# Review of a minibinder against bacterial osmotically inducible protein C

An aspartate near the N-terminus of the target, bacterial osmotically inducible protein C, marks this site: it offers the 66-residue starting minibinder both a negative charge and backbone hydrogen bonds. All structures and outcomes here are computed, with a prediction model's interface score standing in for any assay.

Target sequence: MADTTQSMDLINGIDIAALAGVAEAVAADPAEGKVGFRVTTDWCGATASETRIEGFELAGKHVPRNFTVRVDEPTELLGGDSAPNPQEYLMTALNACIMVGYIAGASMRGIRLDSVEIETTGELDLRGFLGLDPQVPAGYEVLRYTVRIKGDGTPEQFREIHENVLATSPNYFNVTRPVPVEATLEIAG

Starting binder: MSYSPAELLHQARRLIEIMEGSEPEVKKFLAPYAFQLLRNVRGKERTAEEERRLEELERALEEARR

Predicted structure:
């Protein structure tokens, strides 16, 4: 007999009852939903850097992680071309976050997904980054994304999923709203 | 291609069971998903056993929403 536990418990690889259980736990005690992240980035010479991801906090408990990520610039932007650049990571983080929303939204509705692709674009003007023209922004004036979904949901269901992604995705929030950043400069002696 | 009635009924039952003991906001959060799972079953060919399970779960969902 096939392993029906895997087939019966998962939709698109997601255990939706487990997800519902998290919602129950958080509703009963909001502290169970508190999550915090920390990353540390060190300069590695020239335009290269390396980020250590060593843990996060969930419900007051430390959860260890062991990942590293390298960042560089392309040769054309005077980098070593050894890793994706900061803009590519920004778009990757946005795409990956909203991807989770599409997968969860479809899975909670019992919709089988055949594929999901997200393409994000944006244009920067180096005059802003370089400070050559104060009327030119340092960042994007617009980011555009297209999601391409194939699955057995109706168009209405996929539109509802899309609207929920825009309403609840943390990184969509983070790039569409002015999230304050508190910066501290420490100069070591 | 599509999830079977048995798979969808299994998932709907699991959500309804969570709703039965939960706070009102969890019921409100889960009920639309449970309804959609059961509606998807109604759109598919079903065995007699699956029909009985569907009707049982629709009643259970109605009770769990209260």
């Amino acid at each position: 007999m096939a392993d029906t536990t895997q087939s019966m418990d998962l939709i698109n690889g997601i255990d939706i009852a487990a997800l519902a259980g998290v919602a129950e736990a958080v509703a009963a005690d909001p502290a169970e939903g508190k999550v915090g992240f920390r990353v540390t980035t060190d300069w590695c010479g020239a335009t290269a850097s390396e980020t250590r991801i060593e843990g996060f906090e969930l419900a007051g408990k430390h959860v260890p992680r062991n990942f590293t990520v390298r960042v560089d610039e392309p040769t054309e932007l005077l980098g070593g071309d050894s890793a994706p650049n900061p803009q590519e990571y920004l778009m990757t983080a946005l795409n990956a976050c909203i991807m989770v929303g599409y997968i969860a939204g479809a899975s909670m509705r019992g919709i089988r997904l055949d594929s999901v692709e997200i393409e994000t674009t944006g244009e920067l003007d180096l005059r802003g980054f370089l400070g050559l023209d104060p009327q030119v922004p340092a960042g994007y004036e617009v980011l555009r994304y297209t999601v391409r979904i194939k699955g057995d949901g109706t168009p209405e269901q996929f539109r509802e999923i899309h609207e929920n992604v825009l309403a609840t995705s943390p990184n969509y929030f983070n790039v569409t709203r002015p999230v304050p950043v508190e910066a501290t400069l420490e100069i070591a002696g | 291609m599509s999830y079977s009635p048995a798979e969808l009924l299994h998932q709907a039952r699991r959500l309804i069971e969570i709703m039965e003991g939960s706070e009102p906001e969890v019921k409100k959060f889960l009920a639309p998903y449970a309804f959609q799972l059961l509606r998807n079953v109604r759109g598919k060919e079903r065995t007699a056993e699956e029909e009985r399970r569907l009707e049982e779960l629709e009643r259970a969902l109605e009770e769990a929403r209260r």

That aspartate is Asp9. The binder's first helix runs past it and along the target helix bearing Ile16, Ala20 and Glu24, while its second helix reaches target Met108 and Arg109. Each step mutates the incumbent, the best binder so far, and is judged against it.

Step 1. A6E/E23Q/F29W is superior by the score and becomes the incumbent. Binder Phe29 rested on target Ala23, whereas the larger Trp29 also spans Ala20 and Met108. Binder Glu6 settles against target Met8, and binder Gln23 grazes target Ala27 and Ala28. Wider nonpolar coverage by the indole is a plausible benefit, though its share is not isolated.

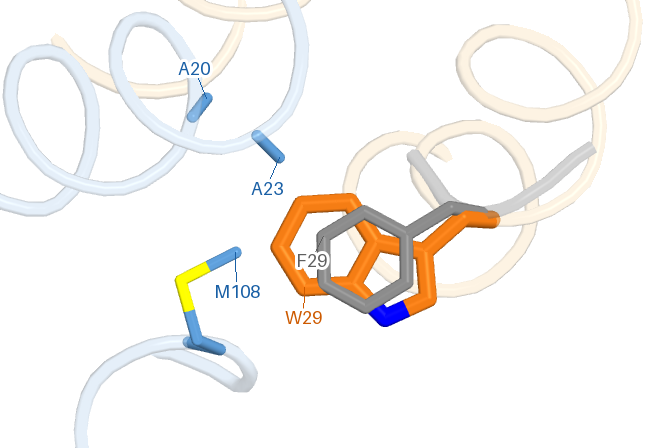
F29W, with the old side chain gray, the new one orange, and target Ala20, Ala23 and Met108 blue. Only one of the repeated predictions is pictured each time, with dashes for its possible hydrogen bonds; the description keeps to bonds found in a majority of the models.

Step 2. H10E/Q11H/S22G is expected to reduce affinity. Binder His10 lay against target Met8 and hydrogen-bonded to Asp9; glutamate does neither, perhaps because the acids repel. Binder His11 keeps the bond to the target backbone at Met8 but not at Asp9, and Gly22 only brushes target Glu24. Binder Arg14 also loses its salt bridge to target Asp15.

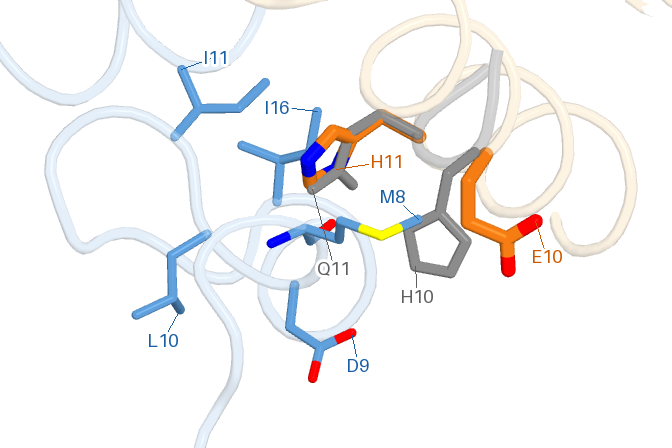
Q11H and H10E beside target Met8, Asp9, Ile11 and Ile16.

Step 3. With Q11N/S22G/R65K, predicted affinity increases, and all three mutations are carried forward. The binder's shorter Asn11 still bonds to the backbone of target Met8 and touches Ile11 and Ile16, but gives up the Asp9 backbone bond. Binder Gly22 eases off target Glu24 while its neighbor Gln23 gains contact with target Ala28, possibly through a more flexible loop. Binder Lys65 lies outside the interface.

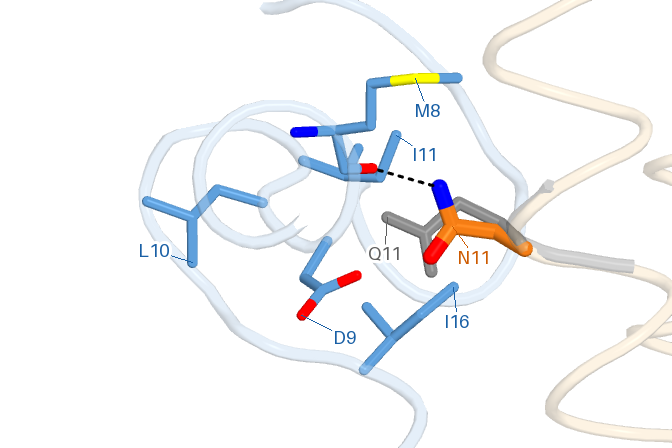
Q11N among target Met8, Asp9, Ile11 and Ile16.

Step 4. L8N/R14W/Y33I is far inferior by the score, and the model cannot place the binder reliably. In the incumbent, Arg14 forms salt bridges with target Asp9 and Asp15, and Tyr33 lies on target Met108 and Arg109. Tryptophan cannot supply that charge, and isoleucine lacks the ring's reach, so either loss could matter.

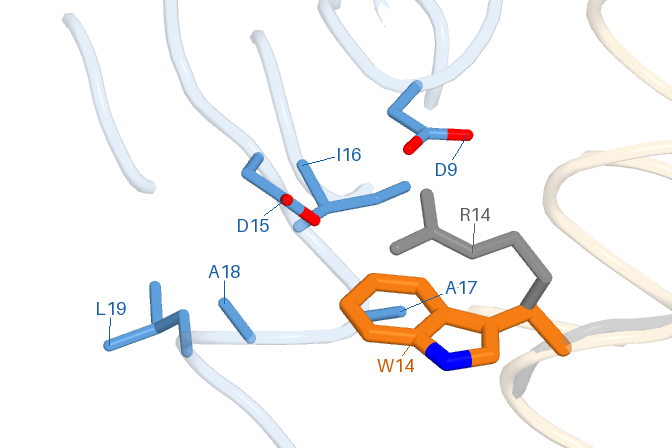
R14W laid onto the earlier design's pose, near target Asp9, Asp15 and Ala17.

Step 5. Y3W/R14F/Q23F is expected to hurt greatly, and no dependable pose emerges. Besides removing the arginine, it replaces binder Tyr3, which bonds to the backbone of target Asn12, and binder Gln23, which lies across target Glu24, Ala27 and Ala28. Aromatic bulk seems a poor exchange for these polar groups.

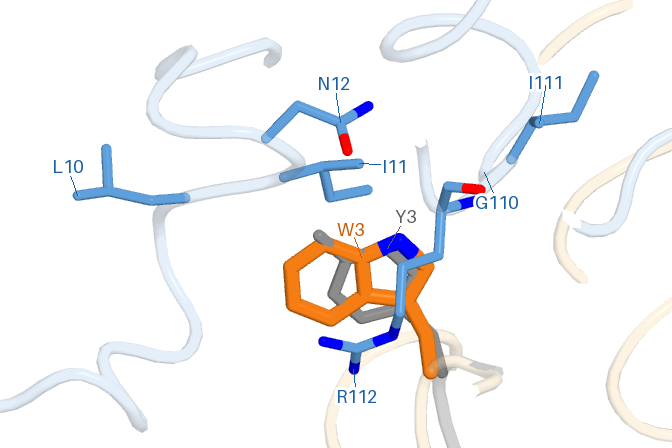
Y3W with target Ile11, Asn12, Ile111 and Arg112.

Step 6. Predicted affinity decreases sharply with E6N/R14Y/Y33L. The binder's placement is uncertain, so only the old contacts can be read, including binder Glu6 on target Met8 and binder Tyr33 on target Met108 and Arg109. Another loss with an aromatic at position 14 suggests that the target's aspartates need a cation, although other mutations accompany it each time.

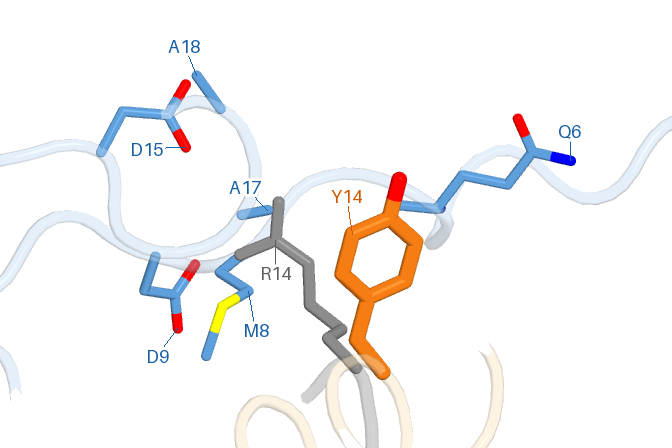
R14Y near target Asp9, Asp15 and Ala17.

Step 7. S2D/N11R/V26A is expected to reduce affinity severely, leaving no trustworthy arrangement of the chains. Binder Asn11 fits close to the target backbone beside Ile11 and Ile16, where a long, charged arginine may not find room. Alanine also trims binder Val26, which leaned on target Glu24.

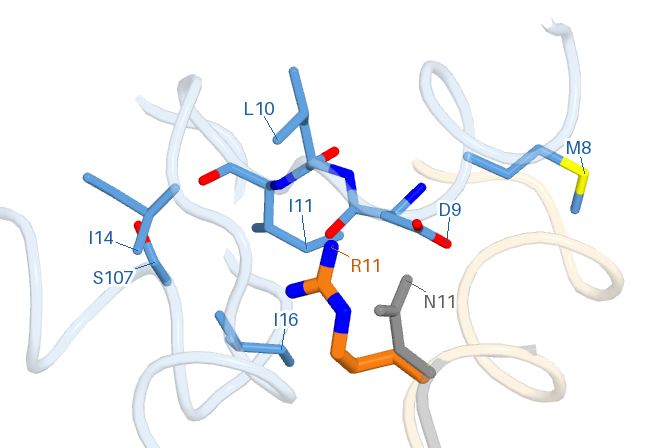
N11R overlaid on the earlier design's pose, with target Met8, Ile11 and Ile16.

Step 8. By the score, E25M/L30N/L37A is greatly inferior, and the pose is unresolved. The incumbent's Glu25 and Leu30 sit on target Ala27 and Ala20 respectively, while its Leu37 only skims the target. Making one leucine polar and shortening the other probably weakens the binder's nonpolar face, and may loosen its own helix packing.

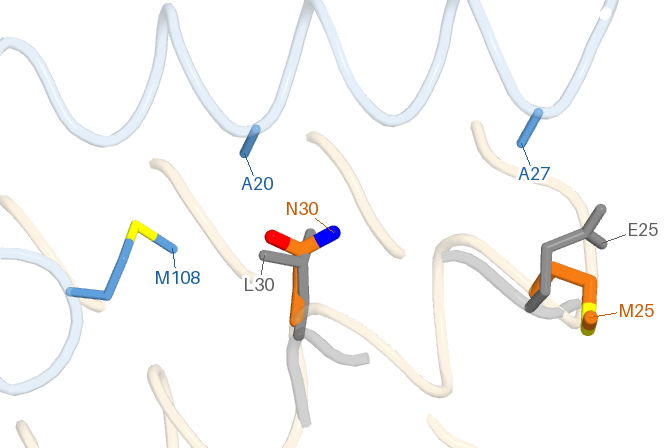
E25M and L30N laid onto the earlier design's pose, with target Ala20, Ala27 and Met108.

Step 9. E7L/R14K/L30Y is expected to hurt. Binder Lys14 keeps the salt bridge to target Asp9 but not to Asp15, and binder Glu25 leaves target Ala27. New contacts do not compensate: binder Leu7 meets target Met8 and Ile11, and binder Tyr30 hydrogen-bonds to target Glu24. Arginine's broad guanidinium group may span the aspartates in a way lysine's amine cannot.

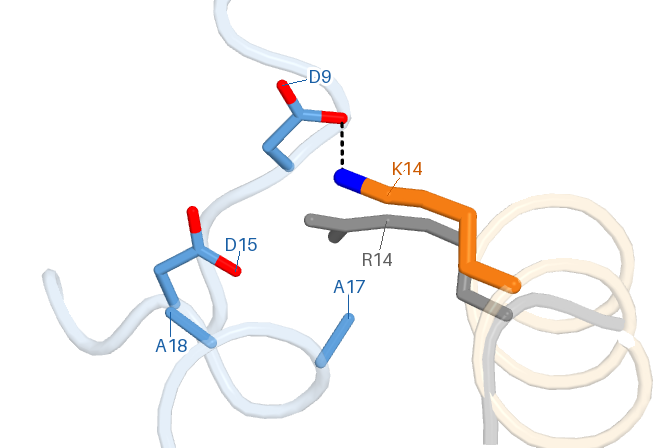
R14K facing target Asp9, Asp15 and Ala17.

Step 10. For N11H/Q23E/W29M, predicted affinity decreases steeply, and the binder docks differently. Its residue 11 moves from target Met8 to Ala17, Ala20 and Glu24, its Met29 lands on target Asn164, and its Glu23 has no lasting partner. Losing the indole and placing an acid near target Glu24 could both disfavor the former pose.

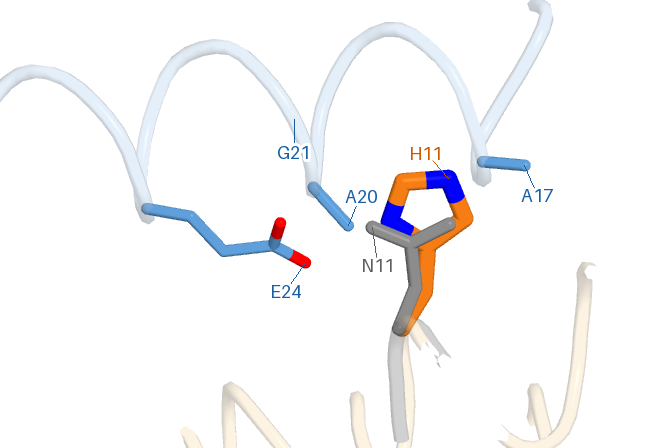
N11H with target Ala17, Ala20 and Glu24, the old binder laid onto the new pose.

Step 11. Q23E/Y33L/N40F is much inferior by the score, again with an altered pose. Binder Asn40 had bonded to the backbone of target Arg109; phenylalanine cannot, and sits instead by target Met8, Asp9, Ile11 and Ile16. Binder Leu33 trades target Arg109 for Leu19 and Ala20, and binder Glu23 disengages. The new nonpolar contacts apparently do not repay those surrendered.

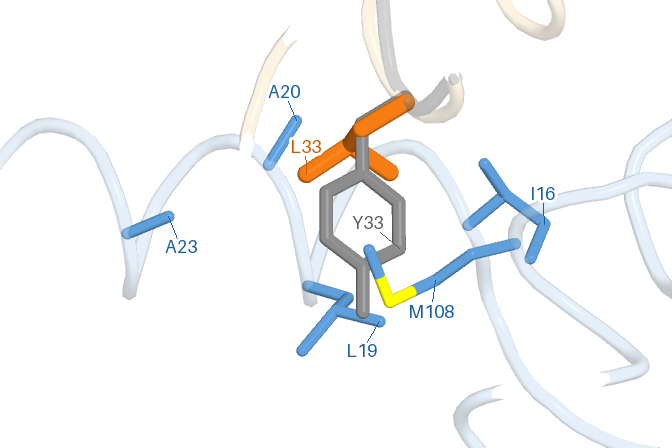
Y33L with target Leu19, Ala20 and Met108, the old binder laid onto the new pose.

Step 12. M1I/Y3W/L37I is expected to reduce affinity substantially. Binder Ile1 preserves the main-chain bond to target Arg112, and binder Ile37 rests on target Arg109. Binder Trp3 still covers target Ile11 and Arg112, but loses Ile111 and the bond to the Asn12 backbone. That hints at a specific role for tyrosine, though such modest changes hardly explain so large a drop.

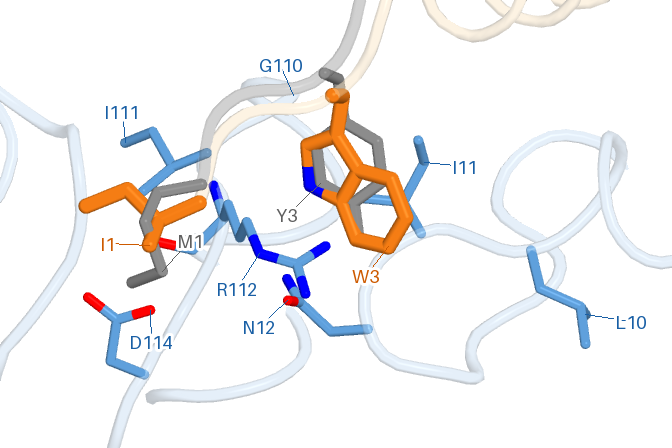
Y3W and M1I alongside target Ile11, Asn12, Ile111 and Arg112.

Step 13. S2N/H10E/Y33F brings a large decrease in predicted affinity. Binder Glu10 puts a negative charge close to target Asp9, where histidine had offered a hydrogen bond. Binder Phe33 retains contact with target Met108 and Arg109, and binder Asn2 gains a bond to target Arg112. Repulsion is the most visible suspect, but the missing hydroxyl may count too, as may reduced packing by binder Tyr3 and Trp29.

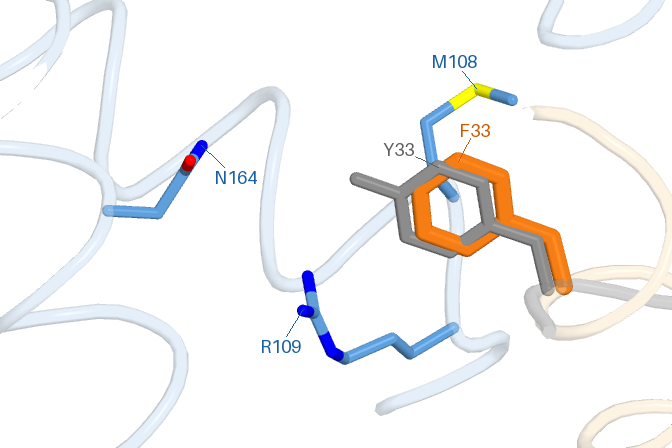
Y33F beside target Met108, Arg109 and Asn164.

Step 14. M1R/H10E/V26S is expected to hurt badly, and the model settles on no credible complex. Glutamate again replaces the binder histidine that faces target Asp9. Binder Arg1 would bring like charge toward target Arg112, and serine removes the valine methyl groups that touched target Glu24. Any of these could contribute.

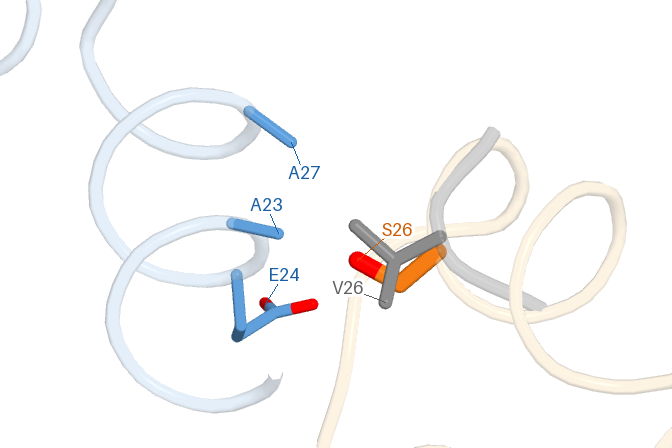
V26S set on the earlier design's pose, near target Ala23, Glu24 and Ala27.

Step 15. L8F/Y33E/Q36E is inferior by a wide margin in the score, with no reliable docking. Binder Tyr33 and Gln36 both lay against target Arg109, and Gln36 also bonded to target Gln157. Acids might look attractive beside an arginine, but this patch includes target Met108 and seems to favor neutral packing.

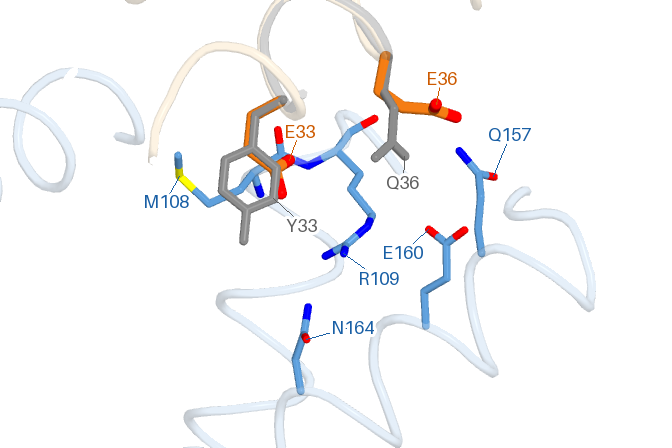
Q36E and Y33E laid onto the earlier design's pose, with target Met108, Arg109, Gln157 and Glu160.

Step 16. E7M/L15E/Y33H is expected to reduce affinity strongly. Binder Leu15 covered target Ile16 and Ala17, whereas glutamate makes only glancing contact with Ile16 and Met108. Binder His33 keeps the tyrosine's partners, and binder Met7 closes on target Met8. A charge in nonpolar surroundings is a likely cost, though the smaller ring at position 33 may share the blame.

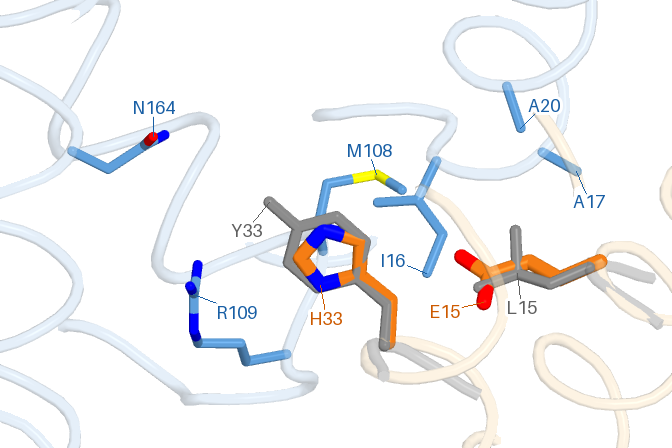
Y33H and L15E with target Ile16, Ala17, Met108 and Arg109.

Step 17. L8F/E20R/R39K is expected to enhance affinity and becomes the incumbent. Binder Phe8 lies against target Gly110, which leucine scarcely reached; glycine leaves its backbone open to a flat ring. Binder Arg20 and Lys39 make no sustained target contact. Meanwhile the binder's Tyr3, Leu15 and Gln36 lose their respective links to target Ile111, Ile16 and Gln157, so contacts explain the gain only partly. The result also suggests that L8F was not the main liability in step 15.

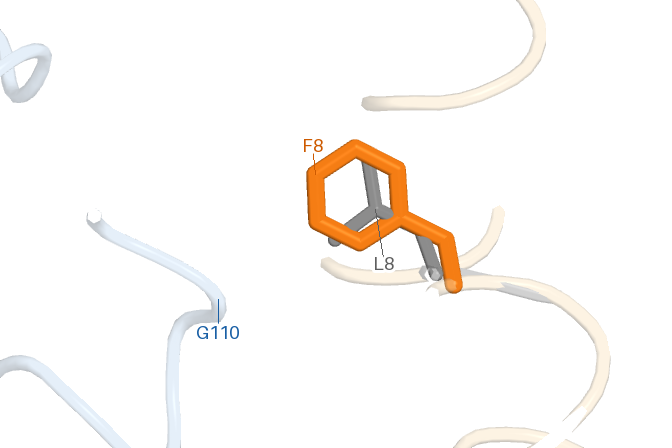
L8F next to target Gly110.

The best design is that of step 17, far superior to the start by the score. It carries A6E/L8F/Q11N/E20R/S22G/E23Q/F29W/R39K/R65K.

Final binder: MSYSPEEFLHNARRLIEIMRGGQPEVKKWLAPYAFQLLKNVRGKERTAEEERRLEELERALEEAKR

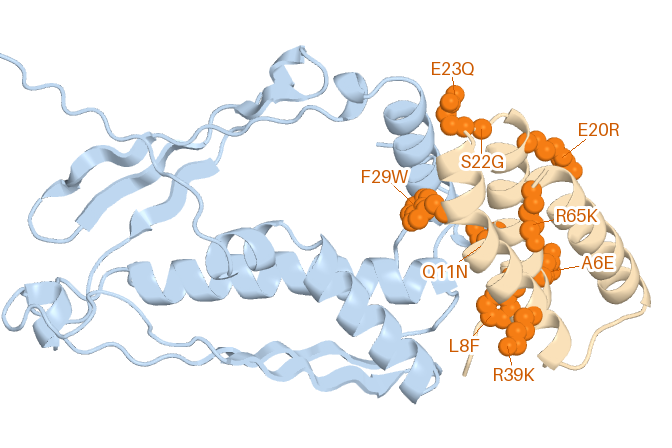
The whole final complex, with the target pale blue, the binder pale orange, and side chains that differ from the start as orange spheres.

The predictions favor a binder that meets the target's acidic patch with Arg14, bridging Asp9 and Asp15, supported by binder His10 and a compact amide at position 11. They favor nonpolar binder side chains along the alanine-rich target helix, as supplied by Leu15, Ile18, Val26, Trp29 and Leu30, with neutral Gln23 at its end. Along the target stretch from Met108 to Arg112, the preferred binder presents the rings of Tyr3, Phe8 and Tyr33, with Tyr3 and Asn40 hydrogen-bonding to the target backbone.

Because mutations came in groups, each preference is an inference. With that limit, the predictions argue against acids at binder positions 10 and 15, tryptophan at 3, histidine or arginine at 11, and every replacement tried for Arg14 or Tyr33.